Side-chain replacements in a nanobody directed at an alpha/beta hydrolase

The target is an AB hydrolase-1 domain-containing protein, of which the chain studied here may be a single domain. The site of interest lies toward its C-terminus, where a helix leads through a short loop into a strand, with another helix nearby. The binder is a nanobody of 125 residues. All structures and outcomes described here come from computation, and none from measurement.

Target sequence: MLSFFVASSADGRVRVRHGYFGQIPETLRTRLSVRVAGTGPDVVLIHGLGASSRYFTPLAQELSRDHRVIVPELPGHGKNMDDGRPVSVARFAHEVSLALRTLNVKDAVILGHSMGAQVSIEIARSRPELLKHLIIAAPAVNDREDTLFRQARRLLQDFPHELNAVKAILLVDYLRCGIPWWAKSCAQMLDYPTIDYLGSVPVPVDVVCGTKDSLSPPDFGLRLVADAPNAKLSVFEDAAHGFNYSHFEQLAQLVRAAG

Starting nanobody sequence: QVQLQESGGGLVQAGGSLRLSCAASGRTDSIIFMGWFRQAPGKEREFVAAIWLDNDEIKYVDSVKGRFTISRDNSKNTVYLEMNSLKPEDTAVYYCGAFALERKNKAKAQVEKYWGQGTQVTVSS

The two are predicted to dock like this:
Amino acid sequence: MLSFFVASSADGRVRVRHGYFGQIPETLRTRLSVRVAGTGPDVVLIHGLGASSRYFTPLAQELSRDHRVIVPELPGHGKNMDDGRPVSVARFAHEVSLALRTLNVKDAVILGHSMGAQVSIEIARSRPELLKHLIIAAPAVNDREDTLFRQARRLLQDFPHELNAVKAILLVDYLRCGIPWWAKSCAQMLDYPTIDYLGSVPVPVDVVCGTKDSLSPPDFGLRLVADAPNAKLSVFEDAAHGFNYSHFEQLAQLVRAAG
Amino acid sequence: QVQLQESGGGLVQAGGSLRLSCAASGRTDSIIFMGWFRQAPGKEREFVAAIWLDNDEIKYVDSVKGRFTISRDNSKNTVYLEMNSLKPEDTAVYYCGAFALERKNKAKAQVEKYWGQGTQVTVSS
């Protein structure tokens, strides 16, 4: 049974049905809420820590005009229930990959935001047949000296720069995620070796950073592309961490240029 | 249009020192990052040290901390790498990299990467 919903620019609302993918073997089957909109070449949008598919709505609506846009929600996020299984970036990537296979995704542009960038890197490394191009927007910074408290503080420092609509979406999503799952996921995000793994991604990569983003500043983006010949860096002016919402038109242009 | 010229490589015994230089020329006003990378035979290129020119932030890879020092000469668009207490595992071709921020429109800029030709550093035991 396929769980899906459709975002429509005329309607602006979607019906979400949480279910499971009927062709996945019972021992590997997972339930994943996925928003699907439009027809055409595949685009996959992967959200970050504590968020949901909701902050991708403007980007998904714009891209759905000429793409099939697929927006999965990670385990324990959005409308997916916490199933108590161990958290890791690799687990998130595996479960998203299974959902994408069930939807017959091939040669997609995959865009990951924040922790979703790490999930997307892991998908590209383990299942390169799923995508032709990787975009990592505001990629989560892993600093071996960084802590949960520093991450929470950086989130608070970023928040005043966000649009009110983004604030409202994220407050609901963070409450739905809950502190224990958020903390476990954050710990795994901090441990993922983003810089080391980016160079092994076998497809072209675009890295995007915003000038007002205190969580993923442009200097981290420079570090990422310095060691990755397959990677380019774009910097968006006046963009805070939630620029996947506020600067969706510029991201849509990057997606269309990729494919 | 940025050209990078490295110098200062060579052969040195373990425990010795070398100083690498990288001079940038051409359109240097847009450079925001200069740094050093190295590639040993049969290995991938790795980051060594860098300086961000807008705020003078410096980063090193862990294996060279305390032994290598990066610095710059503001008047000459030149970056230096002082390499002390050299070990055989530091043997590599050292590349200078400069990254320039090039505006594409009023809301977006893109980083262009420029590389030097590399200079050989060989540390004998």

Residues are numbered sequentially along each chain, without an antibody numbering scheme. Each variant is compared with its parent, the best design up to that point. The starting nanobody has no reliably modelled position on the target.

In the variant carrying F99R and A109D, both in CDR3, the predicted interaction with the target is weakened. Each replacement puts a charge in place of a nonpolar side chain. Neither parent nor variant docks convincingly, so contacts cannot explain the decline, and the parent is retained.

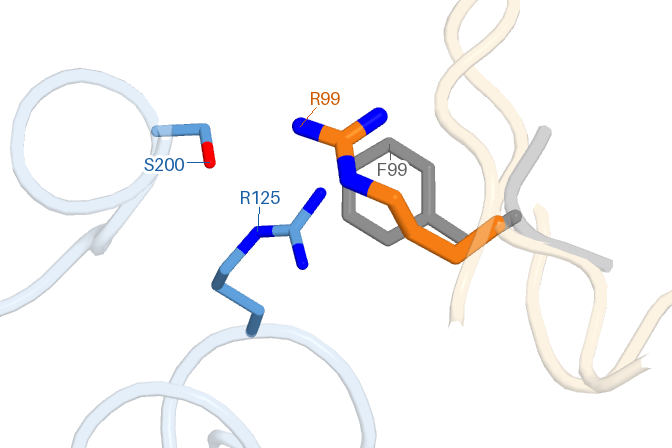
F99R near target R125 and S200, with the parent laid onto the variant's pose; in the close-ups the old side chain is gray, the new one orange and target residues blue. In every panel, a dashed line is a polar contact in that particular model; a bond that most other predictions lack is treated as absent in the text.

Once A109L alone is in the sequence, predicted affinity is essentially unchanged. The larger aliphatic side chain in CDR3 leaves the placement of the nanobody uncertain, and it is not kept.

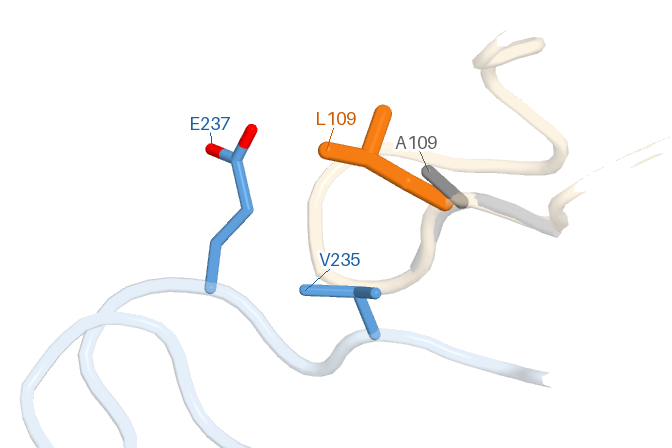
A109L with target V235 and E237.

With W52I in CDR2, the binder is predicted to grip the target far better. A defined binding mode now emerges, in which I52 rests against D219 in the target helix. The tryptophan has no dependable contacts for comparison, but its large ring may have obstructed an approach that the compact isoleucine permits. This variant becomes the parent.

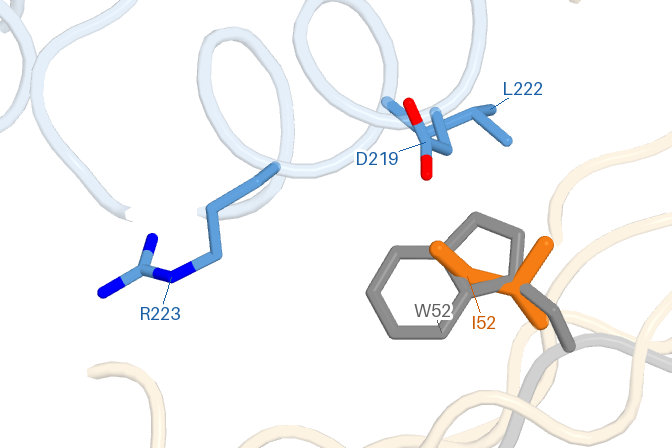
W52I with target D219, L222 and R223.

In terms of predicted binding, the K113R variant is improved. The CDR3 lysine lies against target V225 and hydrogen-bonds to the backbone of V225 and A231. Arginine preserves these bonds, adds others to the backbone of A228 and P229, and now leans on P229. Binder F33 also gains contact with target A226. A guanidinium group can donate hydrogen bonds across a wider span than a lysine amine, which probably suits the carbonyls exposed where the helix turns into the loop. R113 is carried forward.

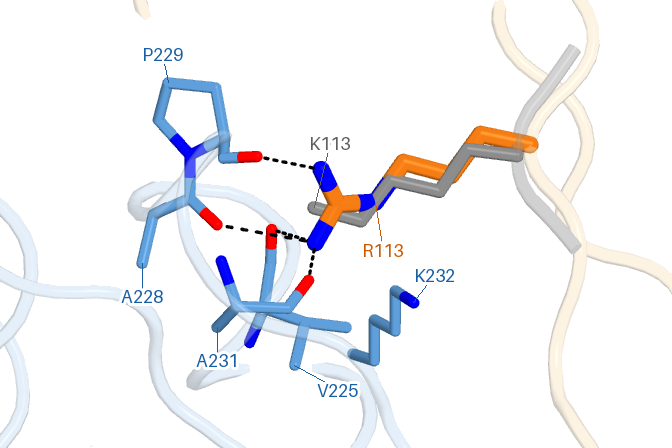
K113R with target V225, A228, P229, A231 and K232.

The A109L variant of this new parent is predicted to bind the target far worse. Both alanine and leucine form a main-chain hydrogen bond with V235 on the target strand, and leucine additionally presses against E237. A nonpolar group beside a carboxylate may be unfavorable, but the contacts do not clearly account for so large a loss. Alanine stays.

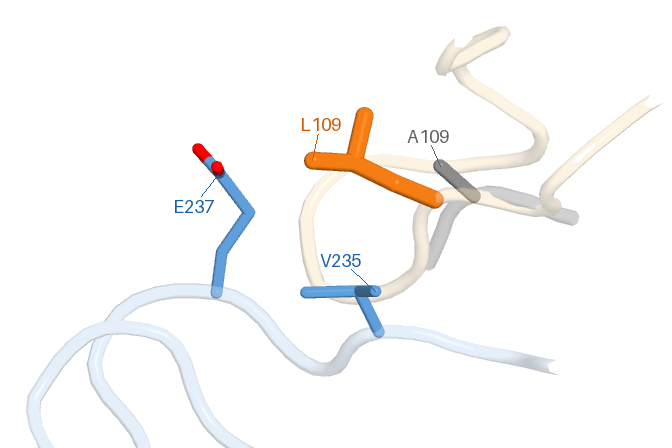
A109L with target V235 and E237.

Introducing I32G in CDR1 and V111I in CDR3 gives a much weaker predicted binder. In the parent, both side chains touch target L222, and V111 also lies against L233 and pairs with its backbone. The variant has no dependable docking position. Glycine removes nonpolar surface, while isoleucine may crowd a close fit, and either could be responsible. Both are discarded.

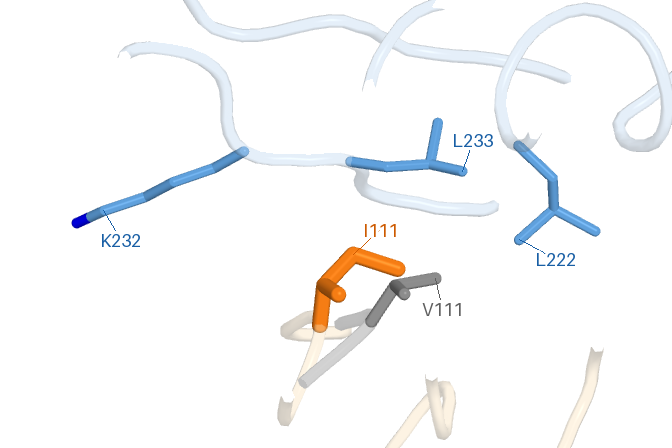
V111I with target L222, K232 and L233, the variant laid onto the parent's pose.

In the L101Y variant, the modelled interaction is greatly weakened. The CDR3 leucine sits against target V235, whereas with tyrosine the complex is no longer well defined. A rigid aromatic ring may be hard to accommodate beside the strand, and the parent stands.

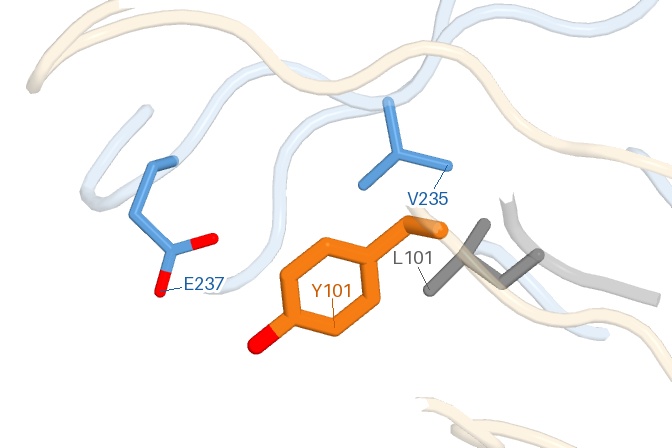
L101Y with target V235 and E237.

Once F33Q in CDR1 and Q110F in CDR3 are present, affinity is expected to be much lower. In the parent, F33 covers target L222 and A226, while Q110 only grazes K232, L233 and S234. The variant loses that binding mode. A polar amide seems a poor partner for the nonpolar helix face, although the new ring at 110 could also be disruptive. Neither replacement is kept.

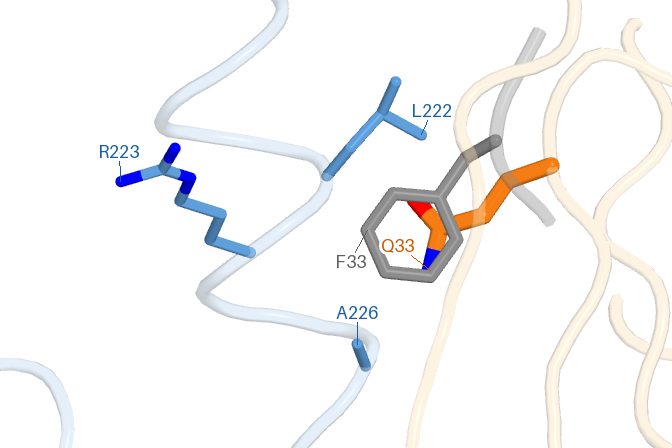
F33Q with target L222, R223 and A226.

With R103I, the predicted grip on the target is far poorer. This CDR3 arginine forms a salt bridge with target E237, just past the end of the strand. Isoleucine cannot supply the charge, and the variant's placement becomes uncertain, which suggests that the ion pair helps anchor the loop. Arginine is retained.

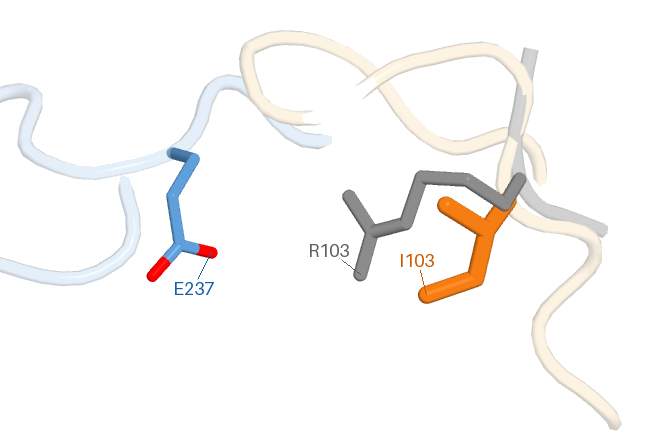
R103I with target E237.

As for the variant with D54S in CDR2 and K108V in CDR3, its computed binding is improved. D54 lies close to the similarly charged target D219, whereas serine is neutral and makes no persistent contact. At 108, valine maintains the lysine's contact with target F236 and also meets Q250. Relief of repulsion and better packing are both plausible causes, and they cannot be separated here. The pair passes into the new parent.

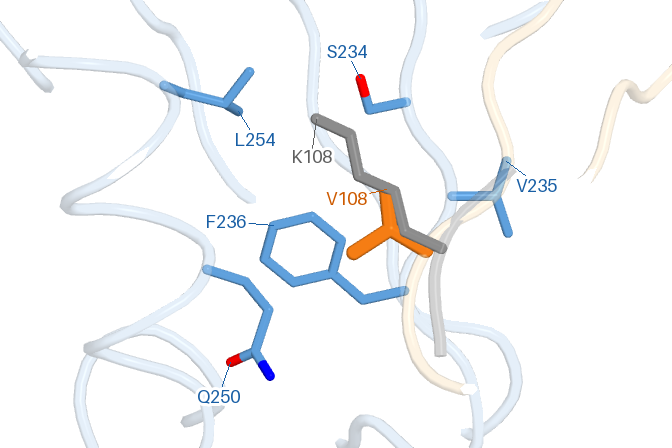
K108V with target S234, V235, F236, Q250 and L254.

On this background, the A109L variant is predicted to bind about as well as the parent. The main-chain bond to target V235 persists, and neighboring binder Q110 gains a hydrogen bond to the backbone of target L233. Leucine no longer presses on E237, which may be why it is tolerated this time. Without a clear gain, it is not adopted.

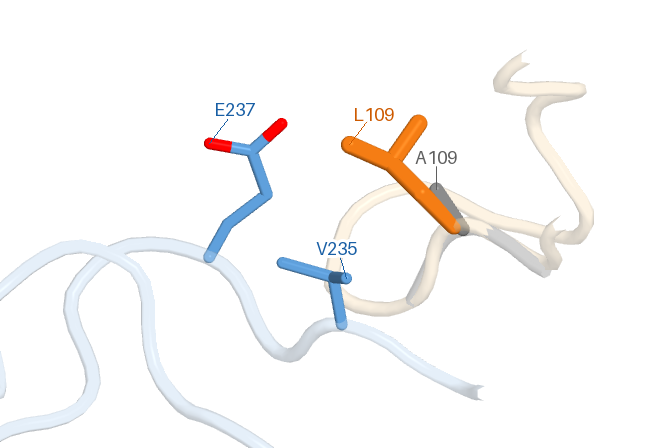
A109L with target V235 and E237.

Swapping in L101F yields a far weaker binder in the model. Phenylalanine still touches target V235, as leucine does, but contacts are lost elsewhere: framework F47 leaves target R223 and A226, and binder I52 leaves target L222. The ring may shift the nanobody away from the helix, consistent with the result for tyrosine. Leucine remains.

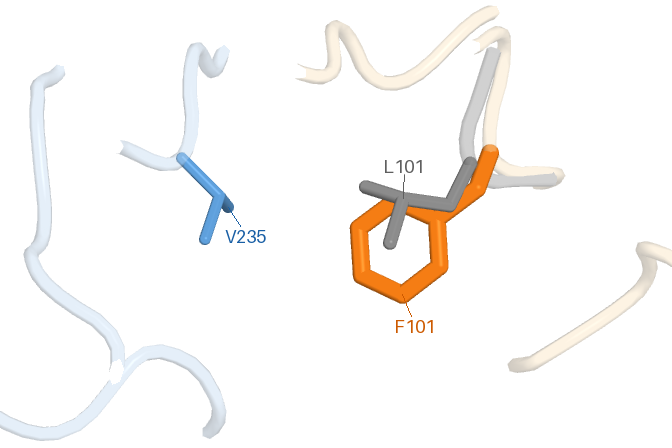
L101F with target V235.

In the L101E variant, the predicted interaction is roughly preserved. Glutamate gives up the contact with target V235 and approaches the negative charge of E237. Binder F47 also loses target A226, and binder I52 and V111 lose target L222. These changes look unfavorable and do not explain the neutral outcome. Position 101 appears more sensitive to aromatic bulk than to loss of hydrophobicity. The parent is unchanged.

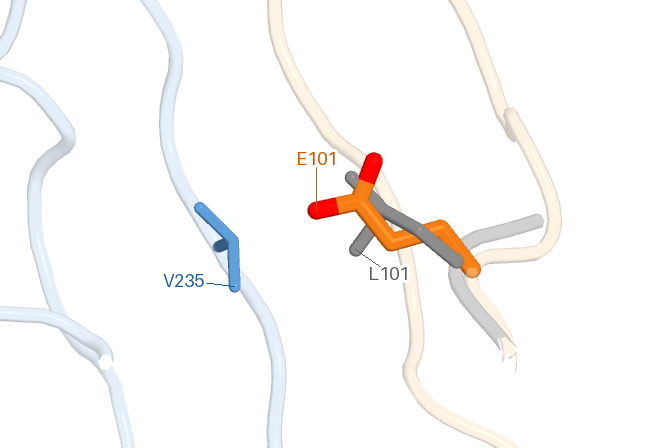
L101E with target V235.

Once F33M, E57S and A109L are combined, predicted affinity is higher. Methionine keeps the phenylalanine's contacts with target L222 and A226. In CDR2, serine removes another negative charge near target D219 and just brushes R223, while L109 maintains the main-chain bond to V235. Elsewhere, binder F47 exchanges target R223 for D227, and binder F37 loses target A226. Binder K59 gives up a salt bridge with target D143 and bonds to the backbone of R223. Reduced repulsion may contribute, but no single replacement can be credited, and all three are kept.

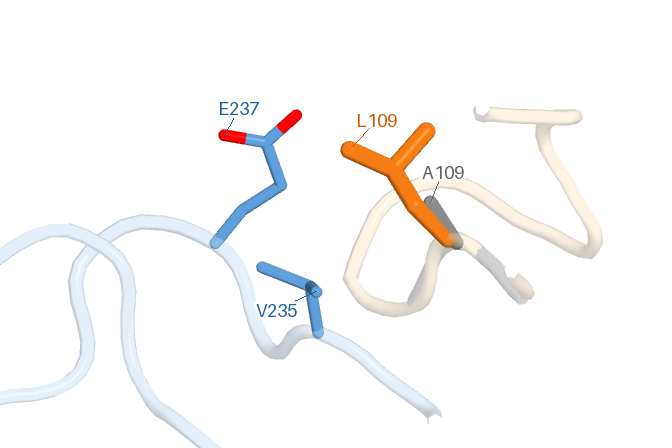
A109L with target V235 and E237.

This variant is the best design overall, with a confidently modelled interface and far better predicted binding than the starting nanobody. It carries F33M, W52I, D54S, E57S, K108V, A109L and K113R.

Final nanobody sequence: QVQLQESGGGLVQAGGSLRLSCAASGRTDSIIMMGWFRQAPGKEREFVAAIILSNDSIKYVDSVKGRFTISRDNSKNTVYLEMNSLKPEDTAVYYCGAFALERKNKAVLQVERYWGQGTQVTVSS

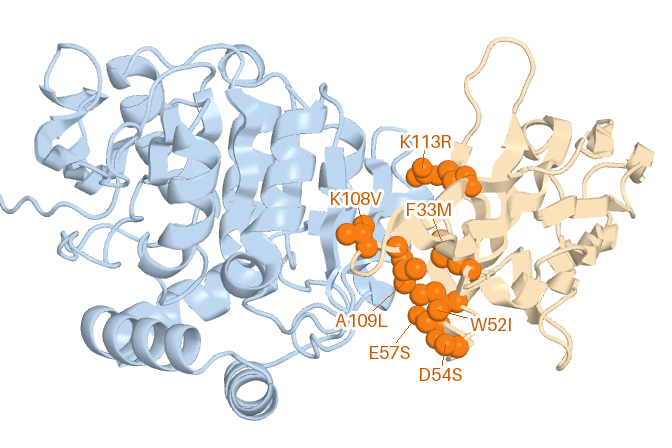
The final complex, with the target pale blue, the binder pale orange and side chains that differ from the start as orange spheres.

The predictions favor a binder that covers the target helix with nonpolar side chains while pairing its CDR3 backbone with the adjacent strand. Binder I32, M33, F47, I52 and F99 cover the patch formed by target L222, V225 and A226, with isoleucine much preferred to tryptophan at 52. Binder A107, L109 and V111 make main-chain bonds to target E237, V235 and L233, and V108 rests on F236 and Q250. Arginine is favored at 103, opposite target E237, and at 113, opposite the backbone at the helix end. Near target D219, neutral polar residues appear suitable, including binder N55, which hydrogen-bonds to it. The predictions argue against aromatic rings at 101 and, less directly, against acidic residues at 54 and 57 or loss of nonpolar surface at 32 and 33. Leucine at 109 shows no benefit alone, and its predicted effect depends on the surrounding sequence.